A nanobody against a Planctomycetia RelE/ParE family toxin

The binder covers a surface formed by a short strand near the target's N-terminus, the loop leading into it and two helices, with a mix of hydrophobic and charged side chains. The target is a RelE/ParE family toxin from a type II toxin-antitoxin system of Planctomycetia, and the binder is a nanobody (VHH). Every structure and binding outcome here is computed, and none comes from an experiment.

Target sequence: MAEPLRFHPLVADDLAAATAWYDEISIELGNRFRHTVDARFDSIEQWPESYGIADAPLRVARVDRFPYLIVFEHSPAATEVVGVFHSAANPNKWRARKQ

Starting nanobody: EVQLVESGGGLVQPGGSLRLSCAASGRTSSIVVMAWYRQAPGKGRELVAGIRLSGSTKYADSVKGRFTISRDNAKNTLYLQMNSLRPEDTAVYYCAATGVFVSWERLANPDAMDYWGQGTLVTVSS

Folding the sequences together gives this model.
């Protein structure tokens, strides 16, 4: 069986902030963001090694058509989503989640 | 490892409203999908509404427009706002959660869920 993705406790807050921005523009745009994120999480769970290492050991997956990155770490033991960050954000924010 | 505790059930007249709550505790960081199921007398458990970590939602056709699922991340609490209640909404309502990304179609099968609450009874009767 595929192991479920693990999520850093703050990922829900990351997503809430991003979706609130798009919901303010339109509900349809917010829904497109949510669906694209869901599809990316599914892909990461199934094929975590298909995504490149951007800041070892962290890997990055783009949220298609949105300026957001899903940052995660993968080992034989587990795959953990560290955060969902705007693509312009400093990678040091990614490392801060791993402490 | 995850505990779910429902509250908010009760007796209400047709057309009335109730808000169910489900407090999650324990290792909640692994939860990806939360949902409400219900079981009417003589029937199996059926999906009422689900919410993913992203905020995406799904509703059973029978409750669309009347029920709203939501989640308070700070409190680790799942809600179900039930409006315009009907006698056929009478059931035990269960909070459920899983750490696996599953299709909405697979969520229709309660076996997709890893954690369950004890249930809270909602009775809609005049």
């Amino acid at each position: 069986m595929a192991e479920p993705l693990r999520f850093h406790p703050l990922v829900a807050d990351d997503l809430a902030a991003a979706t609130a921005w798009y919901d303010e523009i339109s509900i349809e745009l917010g829904n497109r963001f949510r669906h694209t994120v869901d599809a990316r999480f599914d892909s990461i769970e199934q094929w975590p090694e298909s995504y490149g290492i951007a800041d070892a050991p962290l890997r990055v997956a783009r949220v298609d058509r949105f300026p957001y990155l899903i940052v995660f770490e993968h080992s034989p033991a587990a795959t953990e989503v560290v955060g969902v960050f705007h693509s312009a954000a400093n990678p040091n924010k990614w490392r801060a989640r791993k402490q | 490892e995850v505990q779910l505790v429902e509250s908010g059930g009760g007796l209400v007249q047709p057309g009335g409203s109730l808000r169910l709550s489900c407090a999650a505790s324990g290792r909640t960081s692994s939860i990806v999908v939360m949902a409400w199921y219900r079981q009417a007398p003589g029937k199996g458990r059926e999906l009422v509404a689900g919410i993913r970590l992203s905020g995406s939602t799904k509703y059973a056709d029978s409750v669309k427009g009347r029920f709203t699922i939501s989640r308070d991340n700070a409190k680790n609490t799942l809600y179900l706002q039930m409006n315009s209640l009907r006698p056929e909404d009478t059931a035990v309502y269960y909070c459920a959660a899983t750490g696996v990304f599953v299709s909405w179609e697979r969520l229709a099968n309660p076996d997709a869920m890893d954690y369950w609450g004890q249930g809270t009874l909602v009775t809609v009767s005049s």

Numbering runs sequentially along each chain and follows no antibody scheme. Substitutions are always in the binder, and each variant is compared with the parent, the best design up to that point.

In the starting model, CDR1 residues Ser29 and Val32 rest on target Pro9 and Phe7, respectively. In CDR2, Arg52 forms a salt bridge with target Asp38, Ser54 and Ser56 hydrogen bond to the same aspartate, and Leu53 lies against target Phe7, Val11, Ala12 and Leu15. In CDR3, Val100 meets target Pro4, while Phe101 contacts target Phe7, Asp38 and Phe41.

R52I is expected to be a weaker binder than the starting design. Isoleucine has no charge with which to replace the arginine's salt bridge to target Asp38, and the variant cannot be placed reliably on the target. Loss of that charge pair is the likely cause.

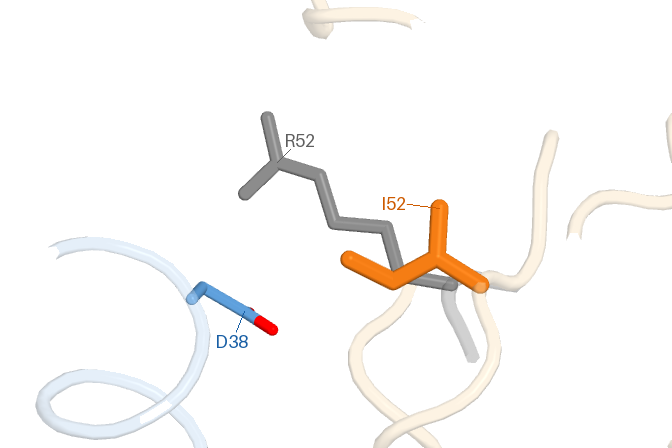
R52I beside target Asp38, with the old side chain in gray, the new one in orange and target residues in blue. Throughout, dashed lines are the polar contacts of just the one model drawn; the description keeps to bonds found in a majority of the models.

G55R/S56E comes out behind in the prediction. In the parent, CDR2 residue Gly55 only grazes target Arg34, and Ser56 bonds to target Asp38. Each substitution could bring like charges together, but the variant's position is too uncertain to show either repulsion.

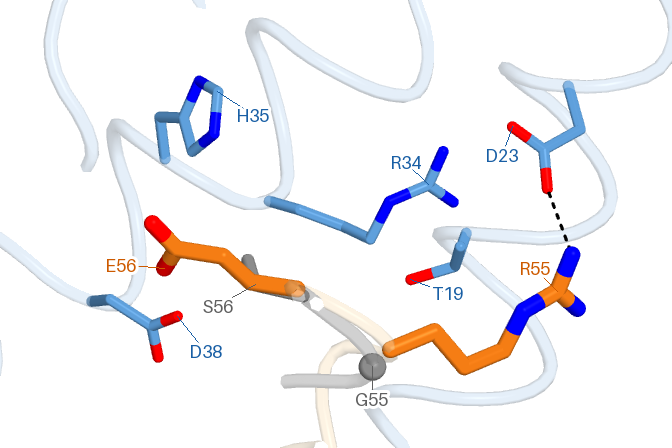
G55R/S56E with target Arg34, His35 and Asp38 among the surrounding residues.

With G99A/F101I, predicted binding weakens. Gly99 of CDR3 lies at the edge of contact with target Leu5, and Phe101 meets the rings of target Phe7 and Phe41. The smaller isoleucine may cover those rings poorly, though there is no dependable model and the alanine could also matter.

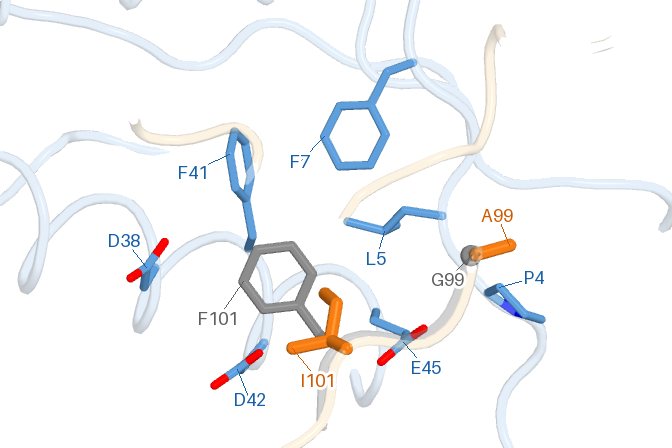
G99A/F101I near target Leu5, Phe7, Asp38 and Phe41.

S30R/V100D falls behind the parent in the prediction. Ser30 of CDR1 has no consistent partner, whereas Val100 sits on target Pro4. Aspartate is a poor chemical match for a nonpolar proline ring, but with two new charges and no settled binding mode, the cause stays open.

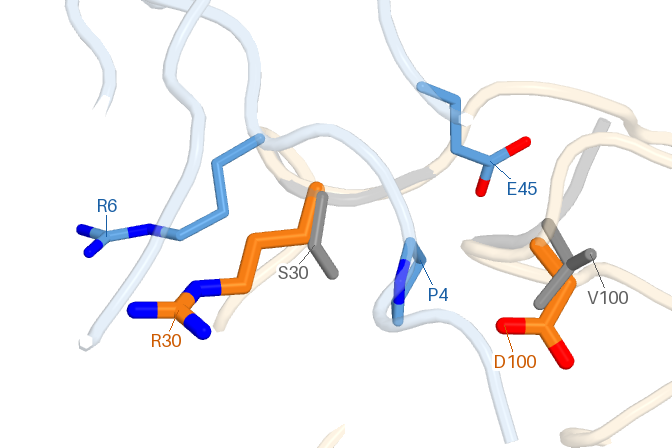
S30R/V100D laid onto the parent's pose, with target Pro4, Arg6 and Glu45.

S29T/L53T is expected to bind more weakly. Ser29 touches target Pro9 in the parent, and Leu53 occupies the hydrophobic patch around target Phe7 and Leu15. A short, polar threonine plausibly suits that patch less well, although the new contacts are uncertain and neither substitution is tested alone.

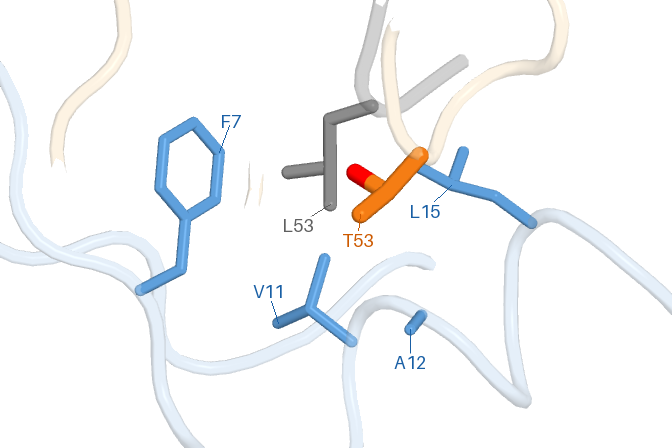
L53T among target Phe7, Val11, Ala12 and Leu15.

For S29A/S54R, the prediction is a weaker binder, with no clear placement on the target. Alanine trims the side chain next to target Pro9, while arginine replaces a small hydroxyl group bonded to target Asp38 with a long, charged one. This pair alone cannot separate the two effects.

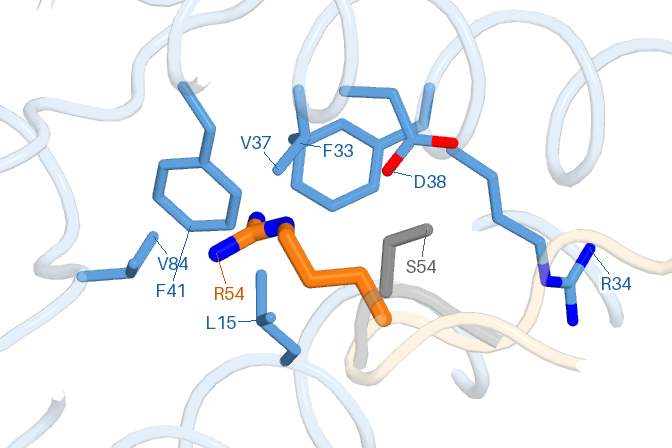
S54R in the double variant, laid onto the parent's pose near target Leu15, Val37, Asp38 and Phe41.

S56D/G99I trails the parent in the prediction. Aspartate turns a hydrogen bond donor to target Asp38 into a like charge, and isoleucine adds bulk where glycine just brushes target Leu5. Either could account for the lack of a reliable complex.

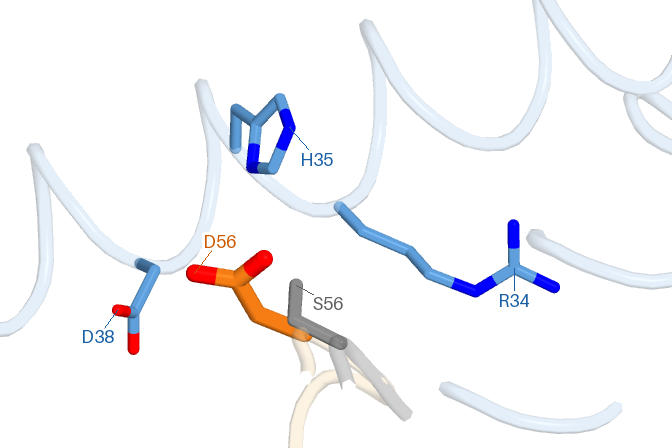
S56D with target Arg34, His35 and Asp38.

S54R on its own is expected to be a weaker binder, so it needs no change at position 29 to do harm. The serine's bond to target Asp38 is removed, and no trustworthy pose emerges. Since arginine's charge should suit aspartate, its size is the more likely problem.

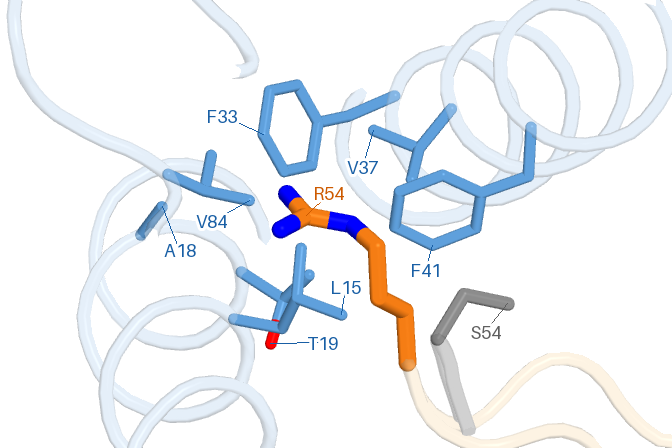
S54R alone, laid onto the parent's pose among target Leu15, Phe33, Val37 and Phe41.

S56A/F101I comes out behind in the prediction. It removes both a hydroxyl bonded to target Asp38 and the ring lying against target Phe7 and Phe41, leaving the binding mode unresolved. Both variants containing F101I lose ground, but each carries a second substitution.

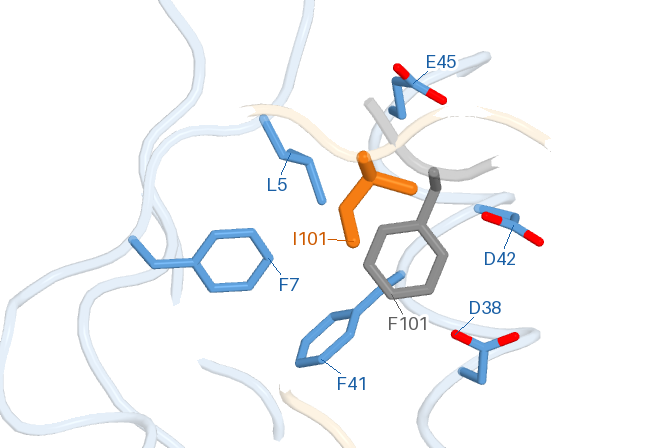
F101I facing target Leu5, Phe7, Asp38 and Phe41.

F101W is expected to be a much stronger binder and becomes the parent. Tryptophan keeps the contacts with target Phe7, Asp38 and Phe41, adds packing and a backbone-to-backbone hydrogen bond with target Leu5, and hydrogen bonds to target Asp42. Elsewhere, Arg52 gains a salt bridge to that same Asp42, and Val100 reaches target Arg6. The indole seems well suited to a site where hydrophobic and acidic residues meet, since it offers both a broad ring surface and an NH donor.

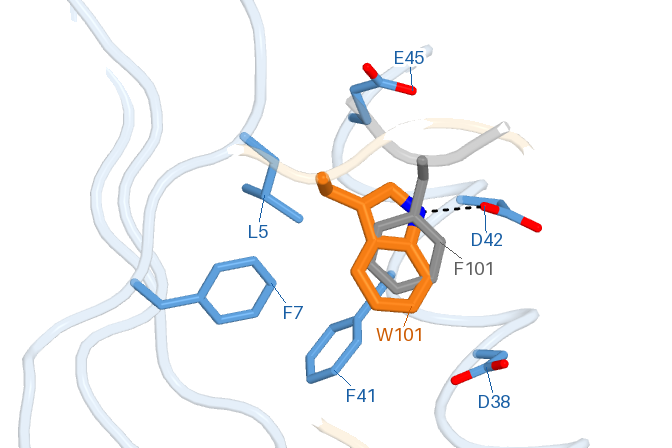
F101W with target Leu5, Phe7, Asp38, Phe41 and Asp42.

W101Y comes out far behind this parent in the prediction. Tyrosine still contacts target Phe7, Asp38 and Phe41, but its hydrogen bond goes to Asp38 instead of Asp42. The interactions with target Leu5 disappear, as does Val100's contact with target Arg6. An aromatic ring with a donor is apparently not enough, and the indole's size and geometry seem to matter.

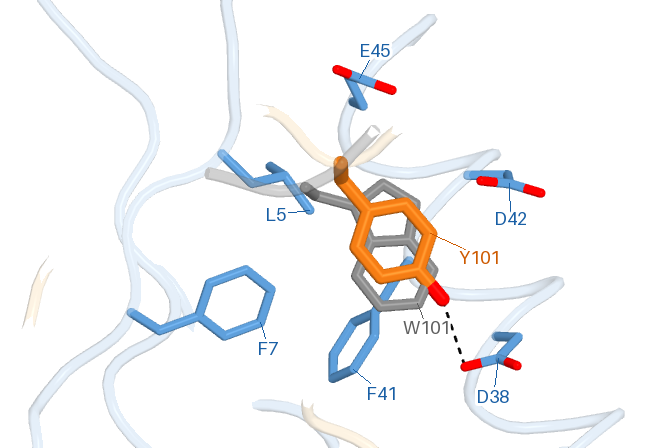
W101Y against target Leu5, Phe7, Asp38, Phe41 and Asp42.

R52I/S56E is predicted to bind far more weakly. Ile52 merely touches target Asp38, where arginine bridges both Asp38 and Asp42, and Glu56 puts a negative charge near Asp38 in place of a hydrogen bond. Contacts with target Pro9 and Val11 are also lost. New ones, including a salt bridge from binder Arg106 to target Glu45, appear unable to offset the poorer charge match.

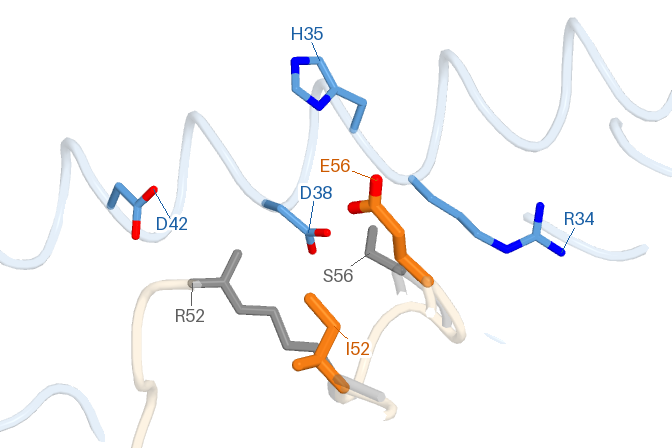
R52I/S56E beside target Arg34, His35, Asp38 and Asp42.

S56Q gives a weaker binder in the prediction. Glutamine spreads over target Arg34, His35 and Asp38 and hydrogen bonds to His35, whereas serine bonds to Asp38. Touching more of the helix seems to be worth less than a short donor aimed at the aspartate.

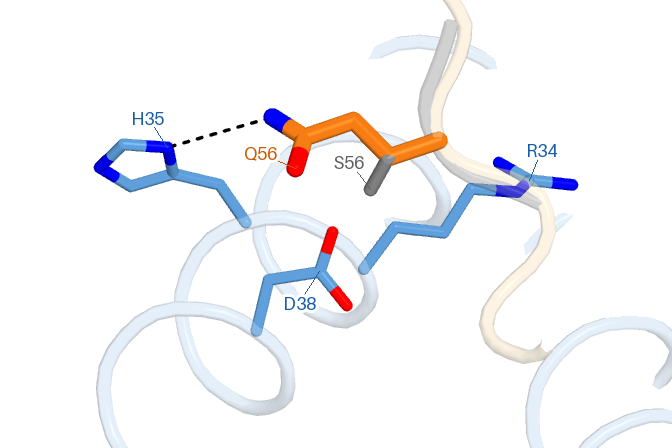
S56Q along target Arg34, His35 and Asp38.

V32I/S54R lands far behind in the prediction. It enlarges the side chains that meet target Phe7 and Asp38, and the nanobody no longer has a well-defined position. This agrees with the result for S54R alone, though Ile32 may add to the loss.

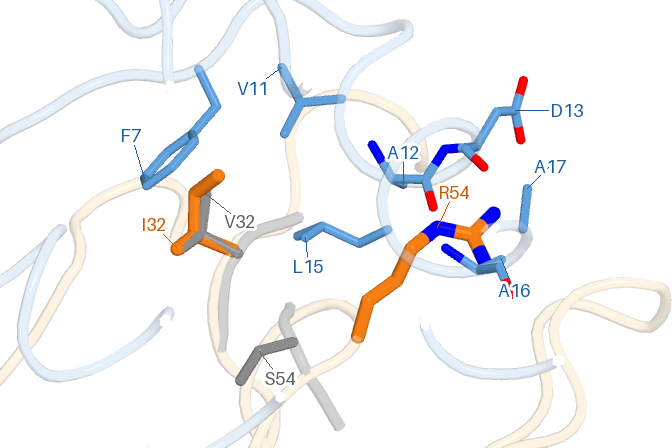
V32I/S54R laid onto the parent's pose, with target Phe7, Val11, Ala12 and Leu15.

S56R/V100D is expected to be a far weaker binder, and it sits differently on the target. Arg56 forms salt bridges with target Asp42 and Glu45 in place of the serine's bond to Asp38. Position 100 leaves target Pro4 and Arg6 and scarcely reaches Ala12. The new charge pairs thus belong to a rearranged interface and cannot be read as additions to the old one.

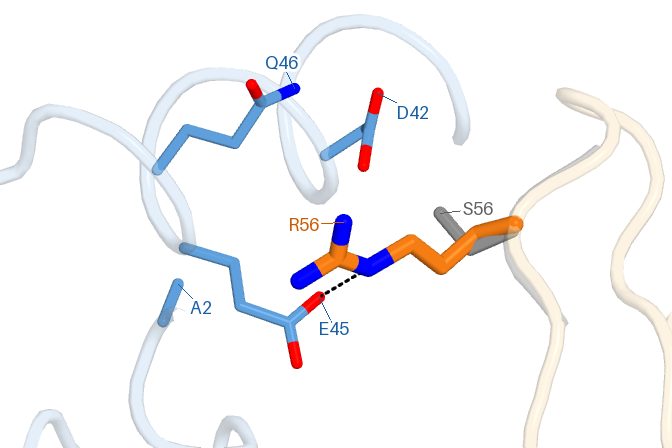
S56R with the parent laid onto the new pose, near target Asp42, Glu45 and Gln46.

V33T/S54T comes out ahead in the prediction, and both substitutions are carried forward. Thr54 keeps the hydrogen bond to target Asp38 and adds packing against Val37, Asp38 and Phe41 on that helix, while binder Ser29 loses touch with target Pro9. Position 33 in CDR1 has no consistent target contact before or after. The extra methyl group at 54 is a plausible source of the gain, but an indirect effect of Thr33 cannot be excluded.

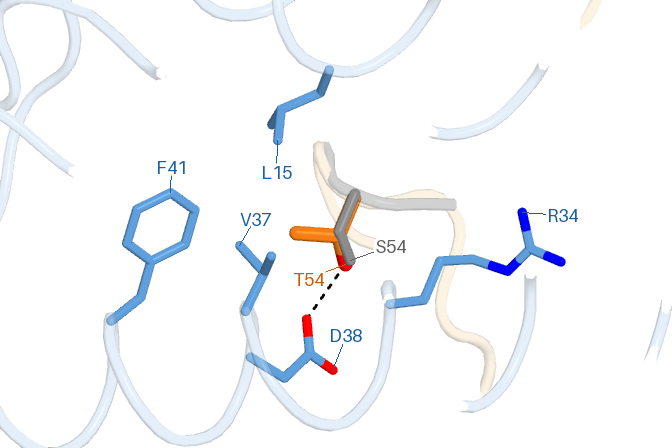
S54T among target Leu15, Arg34, Val37, Asp38 and Phe41.

With T54D, predicted binding drops sharply, and no reliable complex is found. Threonine donates a hydrogen bond to target Asp38 while lying against target Val37 and Phe41. A carboxylate here would probably repel the aspartate and be costly to bury beside the nonpolar residues.

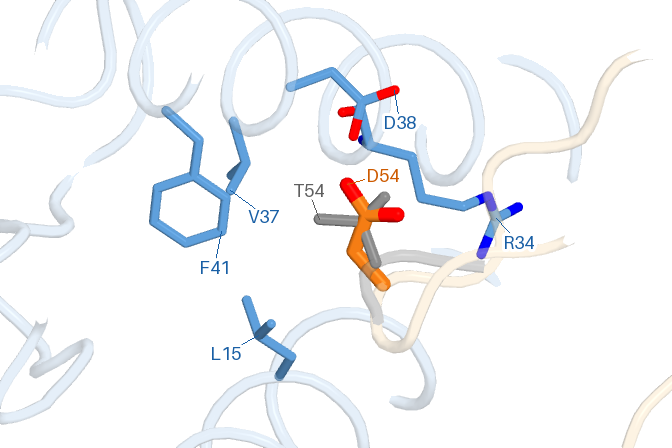
T54D laid onto the parent's pose, next to target Val37, Asp38 and Phe41.

S56G is expected to bind more weakly than the parent. Glycine makes only glancing contact with target Asp38, and the hydrogen bond is gone. Together with S56Q, this suggests that the serine hydroxyl is useful, although glycine may also loosen the loop.

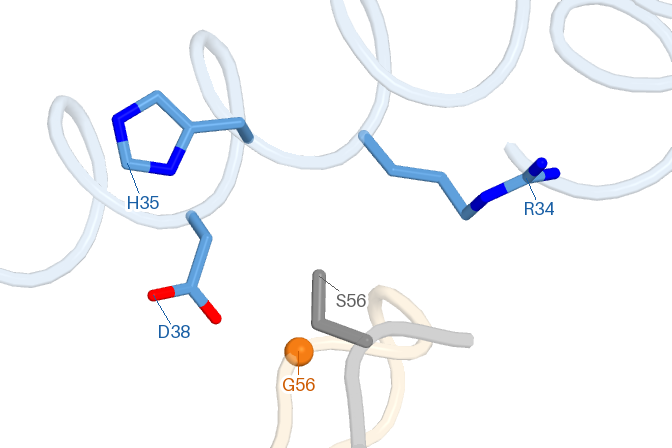
S56G near target Arg34, His35 and Asp38.

K58N/S103P moves ahead in the prediction, and both substitutions are kept. In CDR3, Ser103 has no lasting target contact, but Pro103 rests against target Glu45, which Trp101 now also reaches. Position 58 in CDR2 has no steady partner as either residue. Proline may stiffen the loop in a useful shape, but its contribution cannot be separated from that of Asn58.

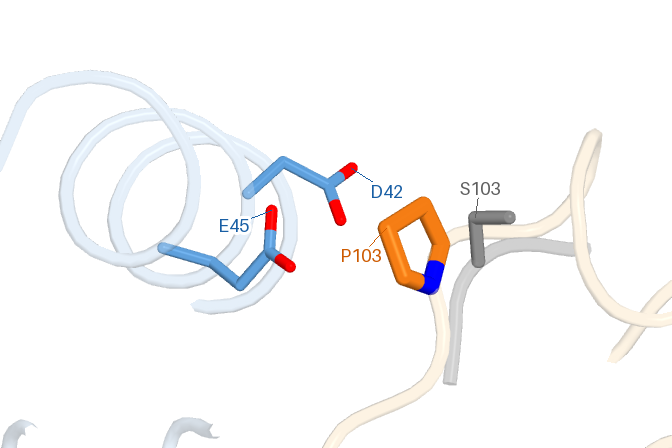
S103P beside target Asp42 and Glu45.

The best design overall is V33T/S54T/K58N/F101W/S103P. Its interface is modelled with confidence, and it is expected to be a much stronger binder than the starting nanobody.

Final sequence: EVQLVESGGGLVQPGGSLRLSCAASGRTSSIVTMAWYRQAPGKGRELVAGIRLTGSTNYADSVKGRFTISRDNAKNTLYLQMNSLRPEDTAVYYCAATGVWVPWERLANPDAMDYWGQGTLVTVSS

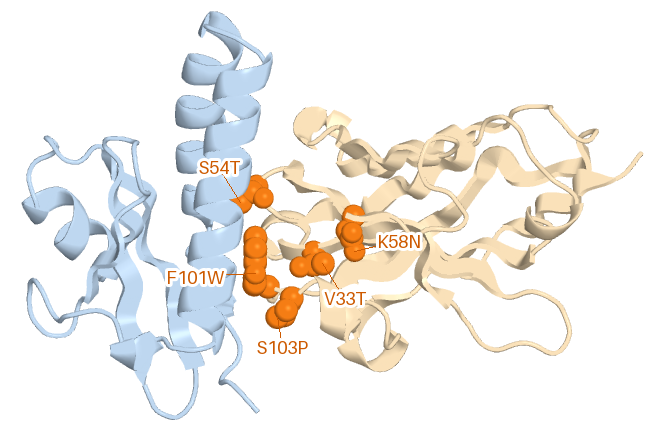
The whole final complex, with the target in pale blue, the binder in pale orange and side chains that differ from the start as orange spheres.

The predictions favor a binder that covers the target's hydrophobic surface around Phe7 and Phe41 while supplying donors and positive charge to its Asp38 and Asp42. Tryptophan at binder position 101 has the clearest support, linking the target's strand and helix in a way that neither phenylalanine nor tyrosine does. In CDR2, they favor arginine at 52 to pair with both aspartates, and small hydroxyl side chains, Thr54 and Ser56, to bond to target Asp38.

Around this core, the final model has nonpolar Val32 on target Phe7, Leu53 on target Phe7, Ala12 and Leu15, and Val100 on target Pro4, while binder Pro103 and Arg106 meet target Glu45. None of these positions is tested alone, so their preferences are less certain. The predictions argue against acidic residues at 54 or 56, arginine at 54, lengthening or removing the side chain at 56, and giving up Arg52 or Trp101. More tentatively, they also favor keeping positions 53 and 100 hydrophobic.